The target is a PepSY domain-containing protein from Pseudomonadota.

Target sequence: MHKTKTLLLTGILSLFSTAAFASPVPSEIYKPIGARTVKAHHQGSGEFEYEADLPSKRISIPSLAEKVIAYARSHGFQIVESKIKHDDADLKFKRGNQELDVSIEDKGHRIEYKADLDLDNH

Starting minibinder sequence: QEAAAAELERRALRLAREDRNLQVSVRFIPATPNGPPFFRLEVYPADDDGKDGVIYYIAYNPDKIRAILANLPGKSPEEIERVVEEELAR

Modelled complex:
Amino acid sequence: MHKTKTLLLTGILSLFSTAAFASPVPSEIYKPIGARTVKAHHQGSGEFEYEADLPSKRISIPSLAEKVIAYARSHGFQIVESKIKHDDADLKFKRGNQELDVSIEDKGHRIEYKADLDLDNH
Amino acid sequence: QEAAAAELERRALRLAREDRNLQVSVRFIPATPNGPPFFRLEVYPADDDGKDGVIYYIAYNPDKIRAILANLPGKSPEEIERVVEEELAR
């Protein structure tokens, strides 16, 4: 009897804790298909931080970067000085006073995808 | 704006044909309702099968592109990234 209660309580706590720390990801942030979310929360001062992992062979980093660029531009962001390599991409975008930074890095067994959205209206 | 951009695209093409160790291209992306114009610079060392190439997106600044292209001939793959990034930081 107590064994099944432990599983239910663990599940409830995990759901509650995850929901409490995971905020809805702003529509401005491209979420790669098949990515596992690691972090998704507000960081104060109008910033939102999104981090996810992908399998290293799902998509090449240049191909993923092109998808991010197209998506950001469709949301009114203009690309600024950005750099794309086979194993690393650093993409910077602006929309008025708002900023979007996307970092994509090959970690060997996974691709690390990070997005930082700053909607500061100053 | 388009004339300066076309000249820079041709200059990059000429550089790539004259230096067998340098694969470089410049593409001008004109303004749209969604954003201002910019340049896309691709740099592929001649010994590279495409894996070590670098793509830069650069806010519209023909003088920076011109300076970059002027400094690329004779550079090693490692030096090319440094040359581009130093000029972008100016």
């Amino acid at each position: 009897m107590h064994k099944t209660k432990t599983l239910l309580l663990t599940g409830i706590l995990s759901l509650f804790s995850t929901a409490a720390f995971a905020s809805p990801v702003p529509s401005e942030i491209y979420k790669p298909i098949g990515a596992r979310t690691v972090k998704a929360h507000h960081q104060g001062s109008g910033e939102f931080e999104y981090e996810a992992d992908l399998p290293s062979k799902r998509i090449s980093i240049p191909s993923l970067a092109e998808k991010v660029i197209a998506y950001a531009r469709s949301h009114g962001f203009q690309i600024v000085e950005s750099k794309i390599k086979h194993d690393d991409a650093d993409l910077k975008f602006k929309r008025g006073n708002q900023e979007l930074d996307v970092s994509i890095e090959d970690k060997g067994h996974r691709i690390e995808y990070k997005a930082d959205l700053d909607l500061d209206n100053h | 704006q388009e004339a300066a951009a076309a000249e820079l695209e041709r200059r990059a093409l000429r550089l790539a044909r004259e230096d067998r160790n340098l694969q470089v291209s410049v593409r001008f992306i004109p303004a749209t309702p969604n954003g201002p114009p910019f340049f896309r610079l691709e740099v592929y060392p001649a010994d590279d099968d495409g894996k070590d190439g670098v793509i830069y997106y650069i806010a519209y600044n023909p003088d920076k592109i011109r300076a970059i292209l002027a400094n690329l001939p004779g550079k090693s793959p490692e030096e090319i990234e440094r040359v581009v990034e130093e000029e972008l930081a100016r």

All structures and binding outcomes described here are computed predictions; none comes from an assay.

## Mutant 1: Lys64

With alanine in place of Lys64, the binder is predicted to bind far less strongly. This helix 2 lysine has no steady contact with the target, yet the mutant cannot be placed with confidence. The contacts do not explain the loss, and the starting design remains the incumbent.

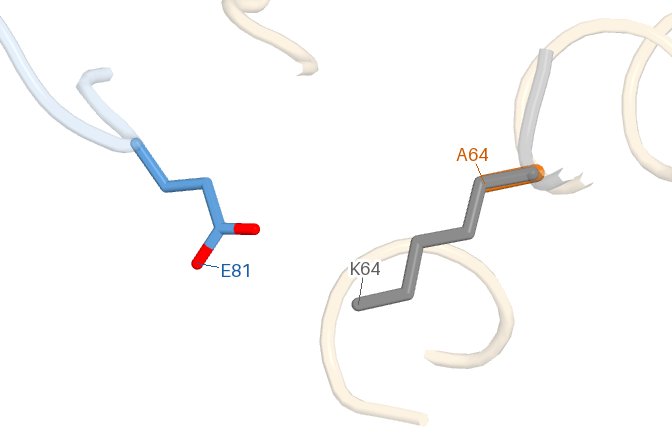
Alanine (orange) in place of binder Lys64 (gray), overlaid on the earlier pose, with target Glu81 (blue). Throughout, dashed lines are the polar contacts of just the one model drawn; only those that persist from model to model count as bonds in the text.

## Mutant 2: Tyr56

The binder bearing aspartate in place of Tyr56 falls far below the incumbent in predicted binding. The tyrosine, on strand 3, lies against target Lys83, whereas the mutant has no reliable pose. An acid might seem a natural partner for lysine, but a broad ring against the lysine's hydrocarbon stem appears more useful here.

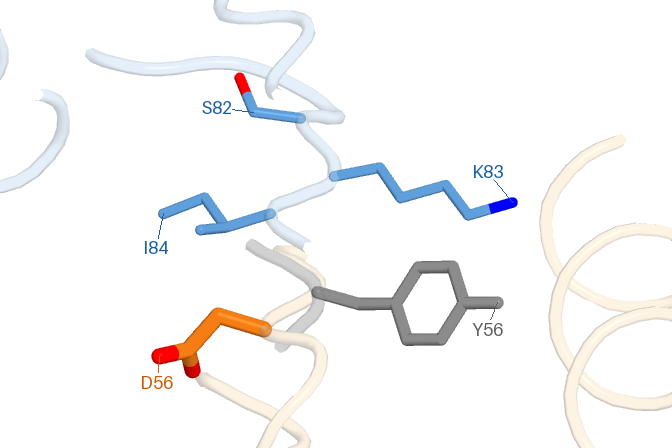
Aspartate in place of binder Tyr56, overlaid on the earlier pose beside target Ser82, Lys83 and Ile84.

## Mutant 3: Val54 and Ile80

If the binder takes on isoleucine in place of Val54 and arginine in place of Ile80, its engagement will likely be severely impaired. Val54, on strand 3, rests against target Lys83 and Lys85, while Ile80, on helix 3, has no steady target partner. No convincing complex emerges. A charge at position 80 may disturb the binder's fold, though the two edits are not separated.

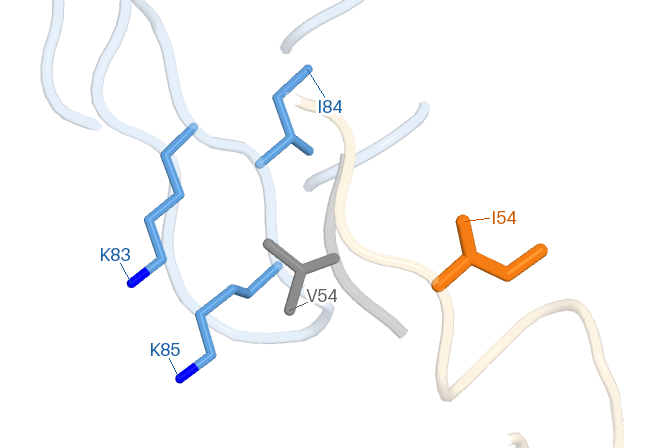
Isoleucine in place of binder Val54, overlaid on the earlier pose beside target Lys83, Ile84 and Lys85.

## Mutant 4: Lys51 and Ala59

Predicted affinity is about unchanged with tyrosine in place of Lys51 and valine in place of Ala59. The loop lysine lies against target His86, which the tyrosine only grazes, and Val59 on strand 3 finds no steady partner. The pose shifts: binder Tyr44 reaches His86, and binder Asp52 and Ile55 reach target Lys85, while packing is lost at binder positions 36, 54 and 56. Gains and losses seem to cancel, and the incumbent stays.

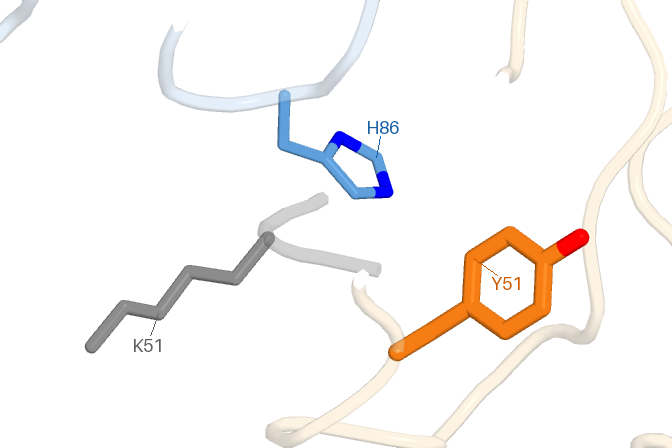
Tyrosine in place of binder Lys51 near target His86, with the old binder overlaid on the new pose.

## Mutant 5: Pro36

Glutamine in place of Pro36 seems to help predicted binding. This loop position still rests on target Gln78 and adds backbone hydrogen bonds to target Arg73 and Gln78. Removing proline frees a backbone NH and relaxes the loop, which may permit these bonds. Binder Leu88 also settles against target Glu81, and the mutant becomes the incumbent.

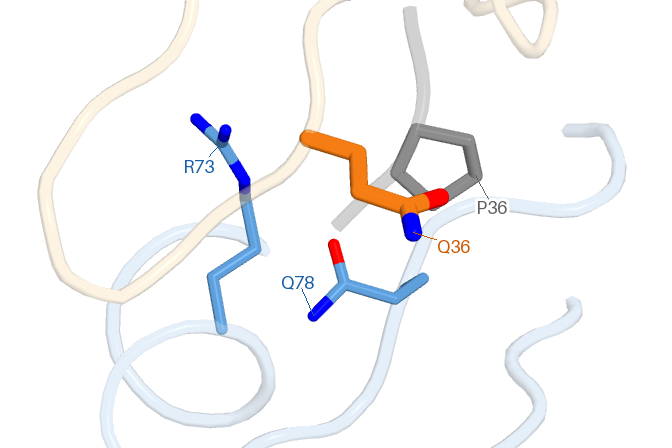
Glutamine in place of binder Pro36, with target Arg73 and Gln78.

## Mutant 6: Leu88

Edited to carry arginine in place of Leu88, the binder is expected to bind far less strongly. The helix 3 leucine leans on target Glu81, but arginine, despite its complementary charge, yields no dependable pose. Lost nonpolar packing or repulsion from nearby target Lys83 could be responsible.

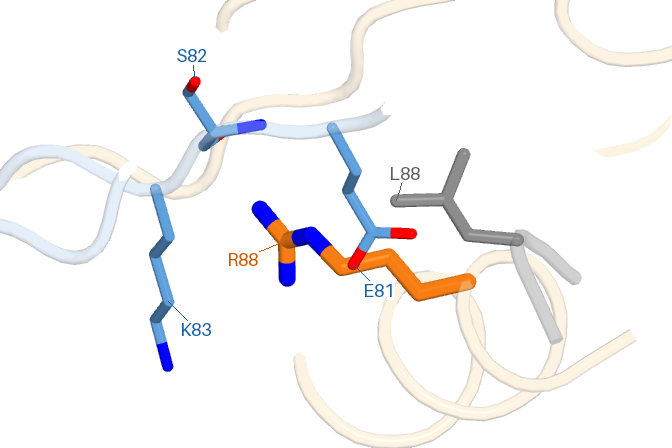
Arginine in place of binder Leu88, overlaid on the earlier pose beside target Glu81, Ser82 and Lys83.

## Mutant 7: Gly35 and Glu85

The binder bearing glutamine in place of both Gly35 and Glu85 greatly underperforms the incumbent in the prediction. In the loop, Gln35 hydrogen-bonds to target Arg73 and lies against it and Gln78, but binder Gln36 loses its backbone bond to Arg73. On helix 3, Gln85 gives up the salt bridge to target Lys83. Either loss could outweigh the added packing.

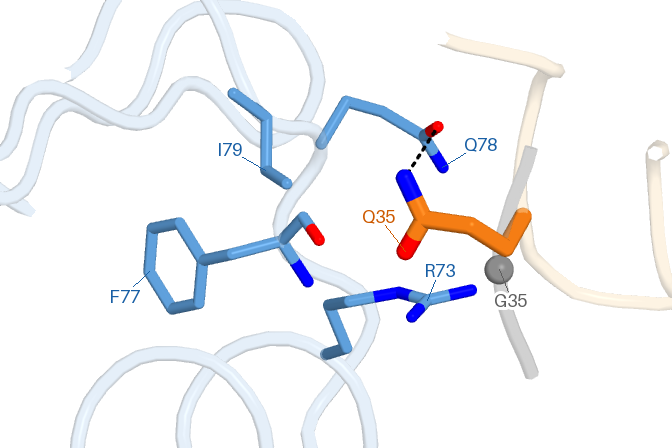
Glutamine in place of binder Gly35, with target Arg73, Phe77, Gln78 and Ile79.

## Mutant 8: Ala59 and Glu85

With proline in place of Ala59 and aspartate in place of Glu85, the binder's engagement is expected to be enhanced. Where alanine only skims the target, proline fits against target Val80 and Glu81. The shorter acid keeps the salt bridge to target Lys83, although binder Gly35 loses its backbone bond to target Arg73. Neither edit can be credited alone, and both pass into the incumbent.

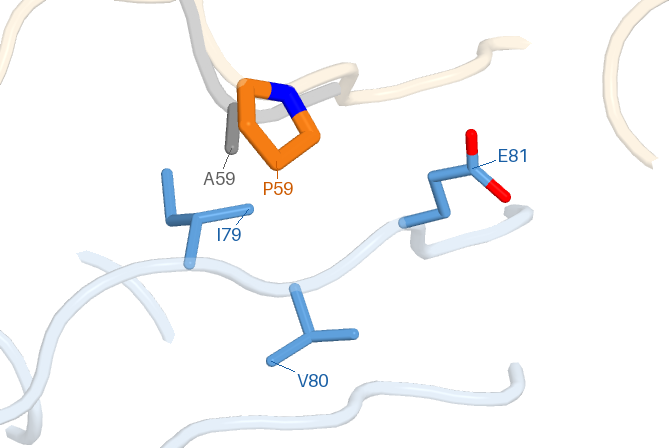
Proline in place of binder Ala59, with target Ile79, Val80 and Glu81.

## Mutant 9: Phe38 and Val54

Computed affinity improves with isoleucine in place of both Phe38 and Val54. Ile38, on strand 2, keeps target Arg73 but loses Ile79, and Ile54 keeps target Lys85 but loses Lys83. Binder Ile55 and Tyr57 gain packing against target Ile84 and Glu66 respectively, while binder Pro59 and Leu88 lose some. Strand 3 may simply be better seated. Both edits are kept, which casts suspicion on Arg80 in mutant 3.

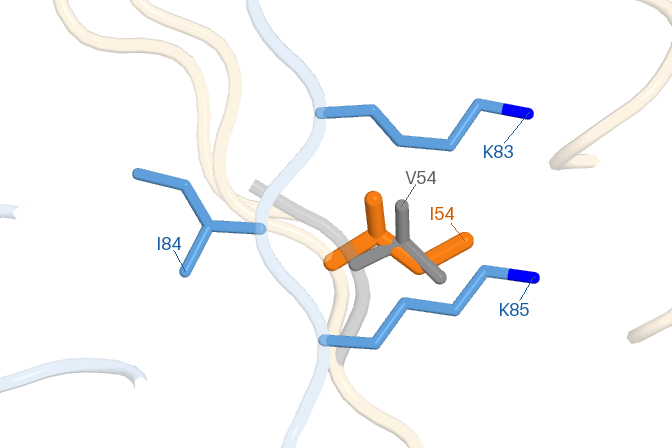
Isoleucine in place of binder Val54, with target Lys83, Ile84 and Lys85.

## Mutant 10: Ile55 and Pro59

Tryptophan in place of Ile55, together with isoleucine in place of Pro59, seems to hurt predicted binding badly. Ile55 pairs backbone to backbone with target Ile84 and also presses against it, whereas Pro59 by now only brushes the target. The mutant has no credible pose, perhaps because the bulky indole disrupts the strand pairing, though Ile59 may contribute.

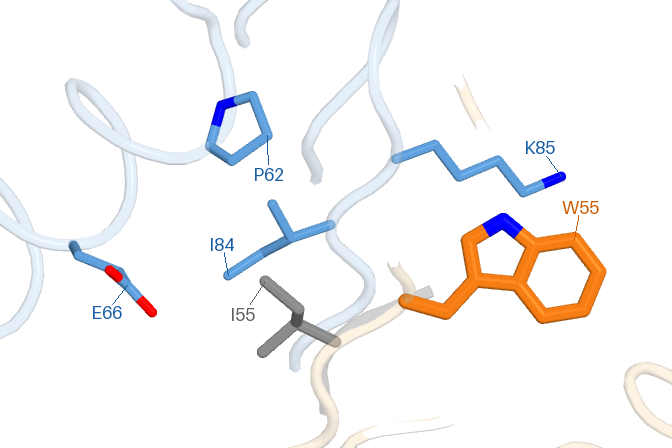
Tryptophan in place of binder Ile55, overlaid on the earlier pose beside target Pro62, Glu66, Ile84 and Lys85.

## Mutant 11: Ile38 and Tyr56

Given tryptophan in place of both Ile38 and Tyr56, the binder is predicted to bind less strongly. Trp38 extends its reach beyond target Arg73 to Ile69 and Ile79, and Trp56 lies on target Lys83 as the tyrosine does. Binder Pro30 even adds a backbone bond to Arg73. These richer contacts do not account for the decline.

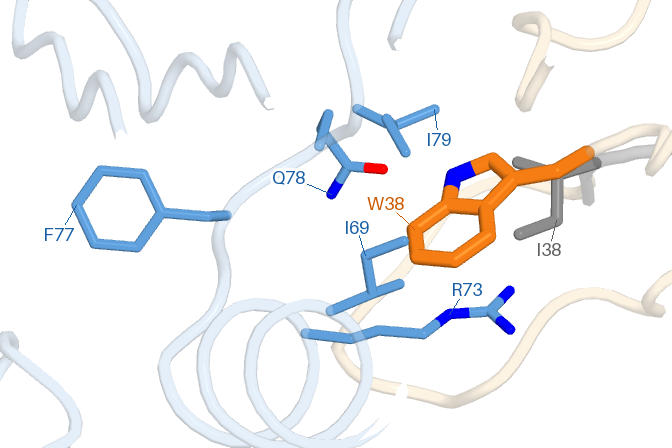
Tryptophan in place of binder Ile38, with target Ile69, Arg73 and Ile79 among the residues shown.

## Mutant 12: Gln36 and Glu81

The binder bearing tyrosine in place of Gln36 and glutamine in place of its own Glu81 is predicted to underperform the incumbent. Tyr36 retains the backbone bonds to target Arg73 and Gln78, and the packing against Gln78. On helix 3, Gln81 touches target Lys83 but forfeits the salt bridges to Lys83 and Lys85, making the lost charge the likelier cause.

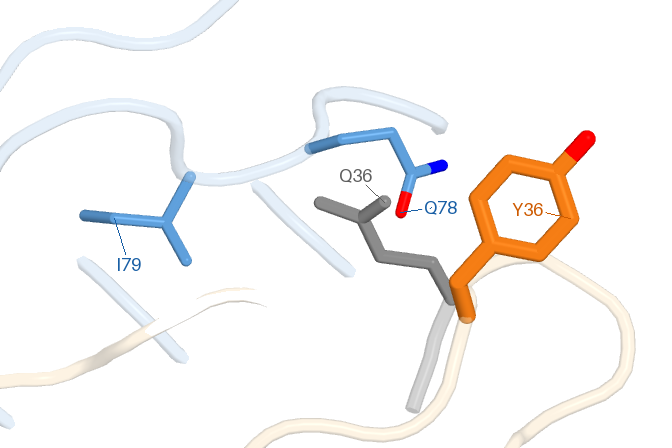
Tyrosine in place of binder Gln36, with target Gln78 and Ile79.

## Mutant 13: Lys51 and Tyr56

If the binder takes on threonine in place of Lys51 and leucine in place of Tyr56, its modelled engagement is impaired. Thr51 turns a glancing contact with target His86 into packing and a backbone hydrogen bond. Leu56, however, leaves target Lys83 and scarcely reaches Ser82, and binder Ile54 loses target Lys85. This is consistent with a preference for a ring at position 56, without isolating it.

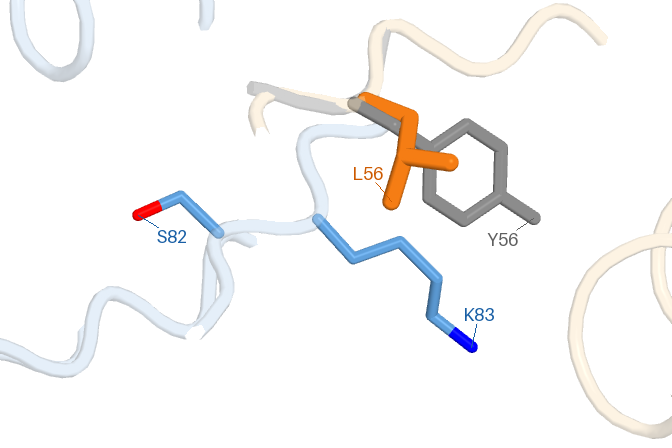
Leucine in place of binder Tyr56, with target Ser82 and Lys83.

## Mutant 14: Gln23

Predicted affinity is essentially unchanged with arginine in place of Gln23. Neither side chain at this strand 1 position makes lasting contact with the target, so the added charge presumably has little to act on. The edit is not retained.

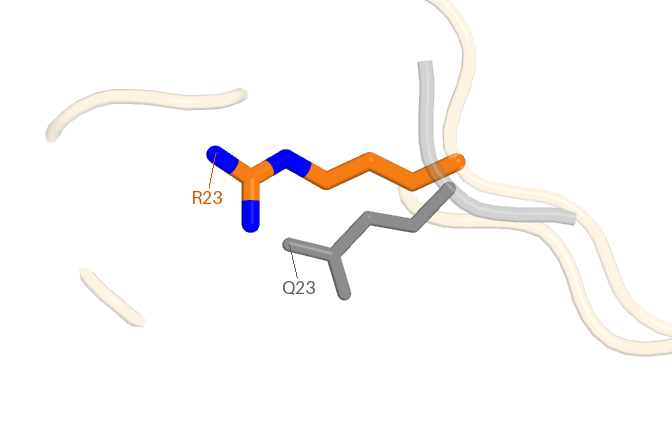
Arginine in place of binder Gln23, with no target residue close enough to be drawn.

## Mutant 15: Tyr57 and Glu81

Phenylalanine in place of Tyr57, with arginine in place of binder Glu81, seems to hurt predicted binding. On strand 3, Phe57 still lies against target Glu66, Ile69 and Ile84, but lacks the hydroxyl that bonds to Glu66. Arg81 loses both salt bridges to the target lysines, as expected of a like charge. Either polar loss may matter.

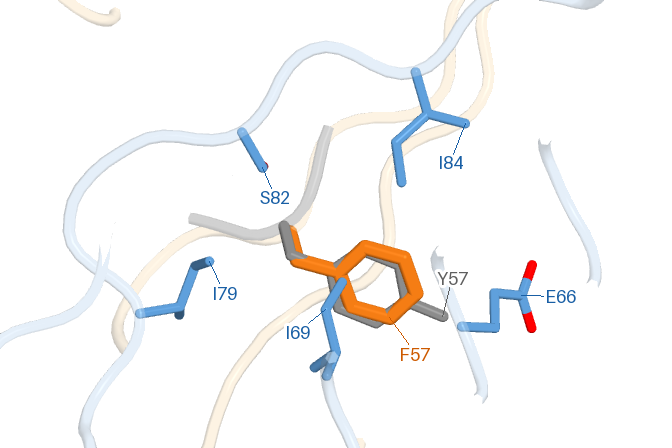
Phenylalanine in place of binder Tyr57, with target Glu66, Ile69, Ile79, Ser82 and Ile84.

## Mutant 16: Ile55 and Tyr57

With valine in place of Ile55 and alanine in place of Tyr57, the binder is expected to bind far less strongly. Both positions still make backbone bonds, to target Ile84 and Ser82 respectively. Their packing against target Glu66, Ile69 and Ile84 disappears, along with the hydrogen bond to Glu66. Strand pairing appears insufficient without side chains to cover this patch.

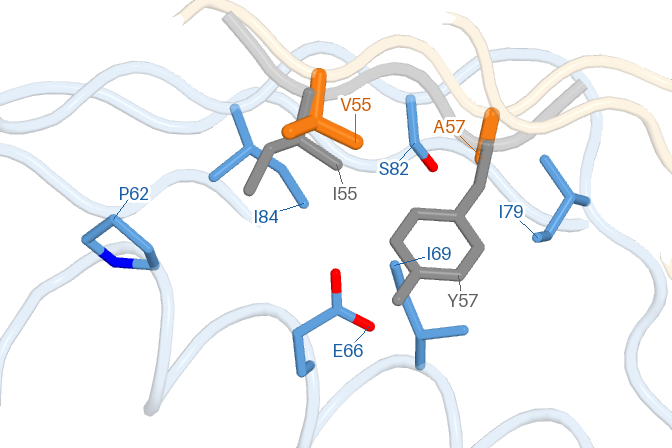
Alanine in place of binder Tyr57 and valine in place of Ile55, with target residues including Glu66, Ile69, Ser82 and Ile84.

## Mutant 17: Gly35 and Tyr44

The binder bearing alanine in place of both Gly35 and Tyr44 outperforms the incumbent in predicted binding. Ala35 rests on target Arg73, which glycine hardly reaches. Binder Asn34 gains packing against target Ser74, and binder Lys51 gains packing and a backbone bond with target His86. Position 44, on strand 2, has no steady target contact either way, but could act indirectly. Both edits are carried forward.

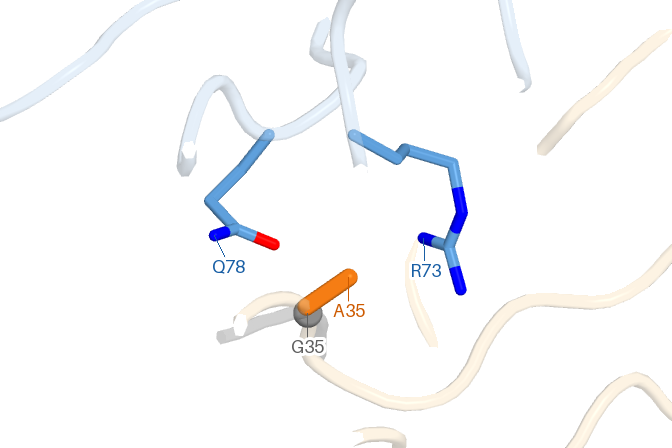
Alanine in place of binder Gly35, with target Arg73 and Gln78.

## Mutant 18: Ala35 and Gly50

If the binder takes on histidine in place of both Ala35 and Gly50, its engagement is expected to be impaired. His35 stays against target Arg73 and bonds to its backbone, but binder Asn34 loses its hold on target Ser74 and binder Gln36 its packing on target Gln78. His50, in another loop, loses glycine's faint contact with target His86. The larger residue at 35 may displace its neighbours, and the incumbent stays.

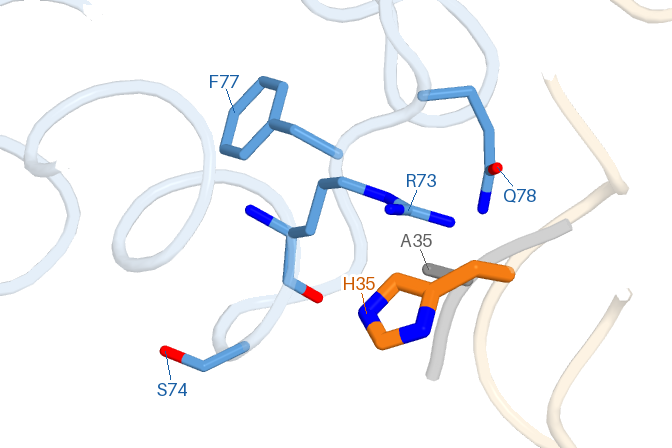
Histidine in place of binder Ala35, with target Arg73, Ser74, Phe77 and Gln78.

## What the target wants from a binder

The best design is mutant 17, predicted to bind far better than the start, with a confidently modelled interface. It carries the new residues Ala35, Gln36, Ile38, Ala44, Ile54, Pro59 and Asp85.

Final sequence: QEAAAAELERRALRLAREDRNLQVSVRFIPATPNAQPIFRLEVAPADDDGKDGIIYYIPYNPDKIRAILANLPGKSPEEIERVVDEELAR

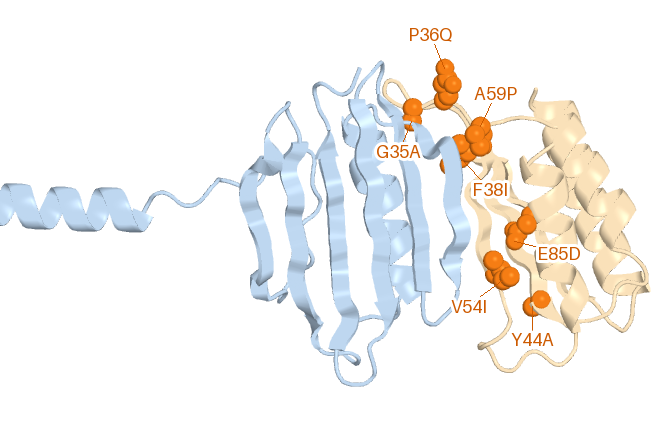
The final complex, with the target pale blue, the binder pale orange and the side chains that differ from the start as orange spheres.

The predictions favor a binder strand paired with the target strand around Ser82 and Ile84 and furnished with substantial side chains. Binder Ile55 covers target Ile84, while binder Tyr57 spans target Ile69, Ile79 and Ile84 and bonds to Glu66, which also forms a salt bridge with binder Arg40. Target Lys83 and Lys85 are best met in two ways at once: by packing from binder Ile54 and Tyr56, and by acids at binder positions 81 and 85.

Around target Arg73, Ser74 and Gln78, the favored binder has a loop rich in backbone hydrogen bonds, with Asn34, a small alanine at 35 and glutamine rather than proline at 36, supported by isoleucine at 38. Binder Lys51 adds a contact with target His86.

The predictions argue against alanine at binder position 64, aspartate at 56 and arginine at 88. Less certainly, since the edits come in pairs, they disfavor removing the charge of either acid, trimming positions 55 and 57, leucine at 56, arginine at 80, and bulky replacements at 35, 38 or 55.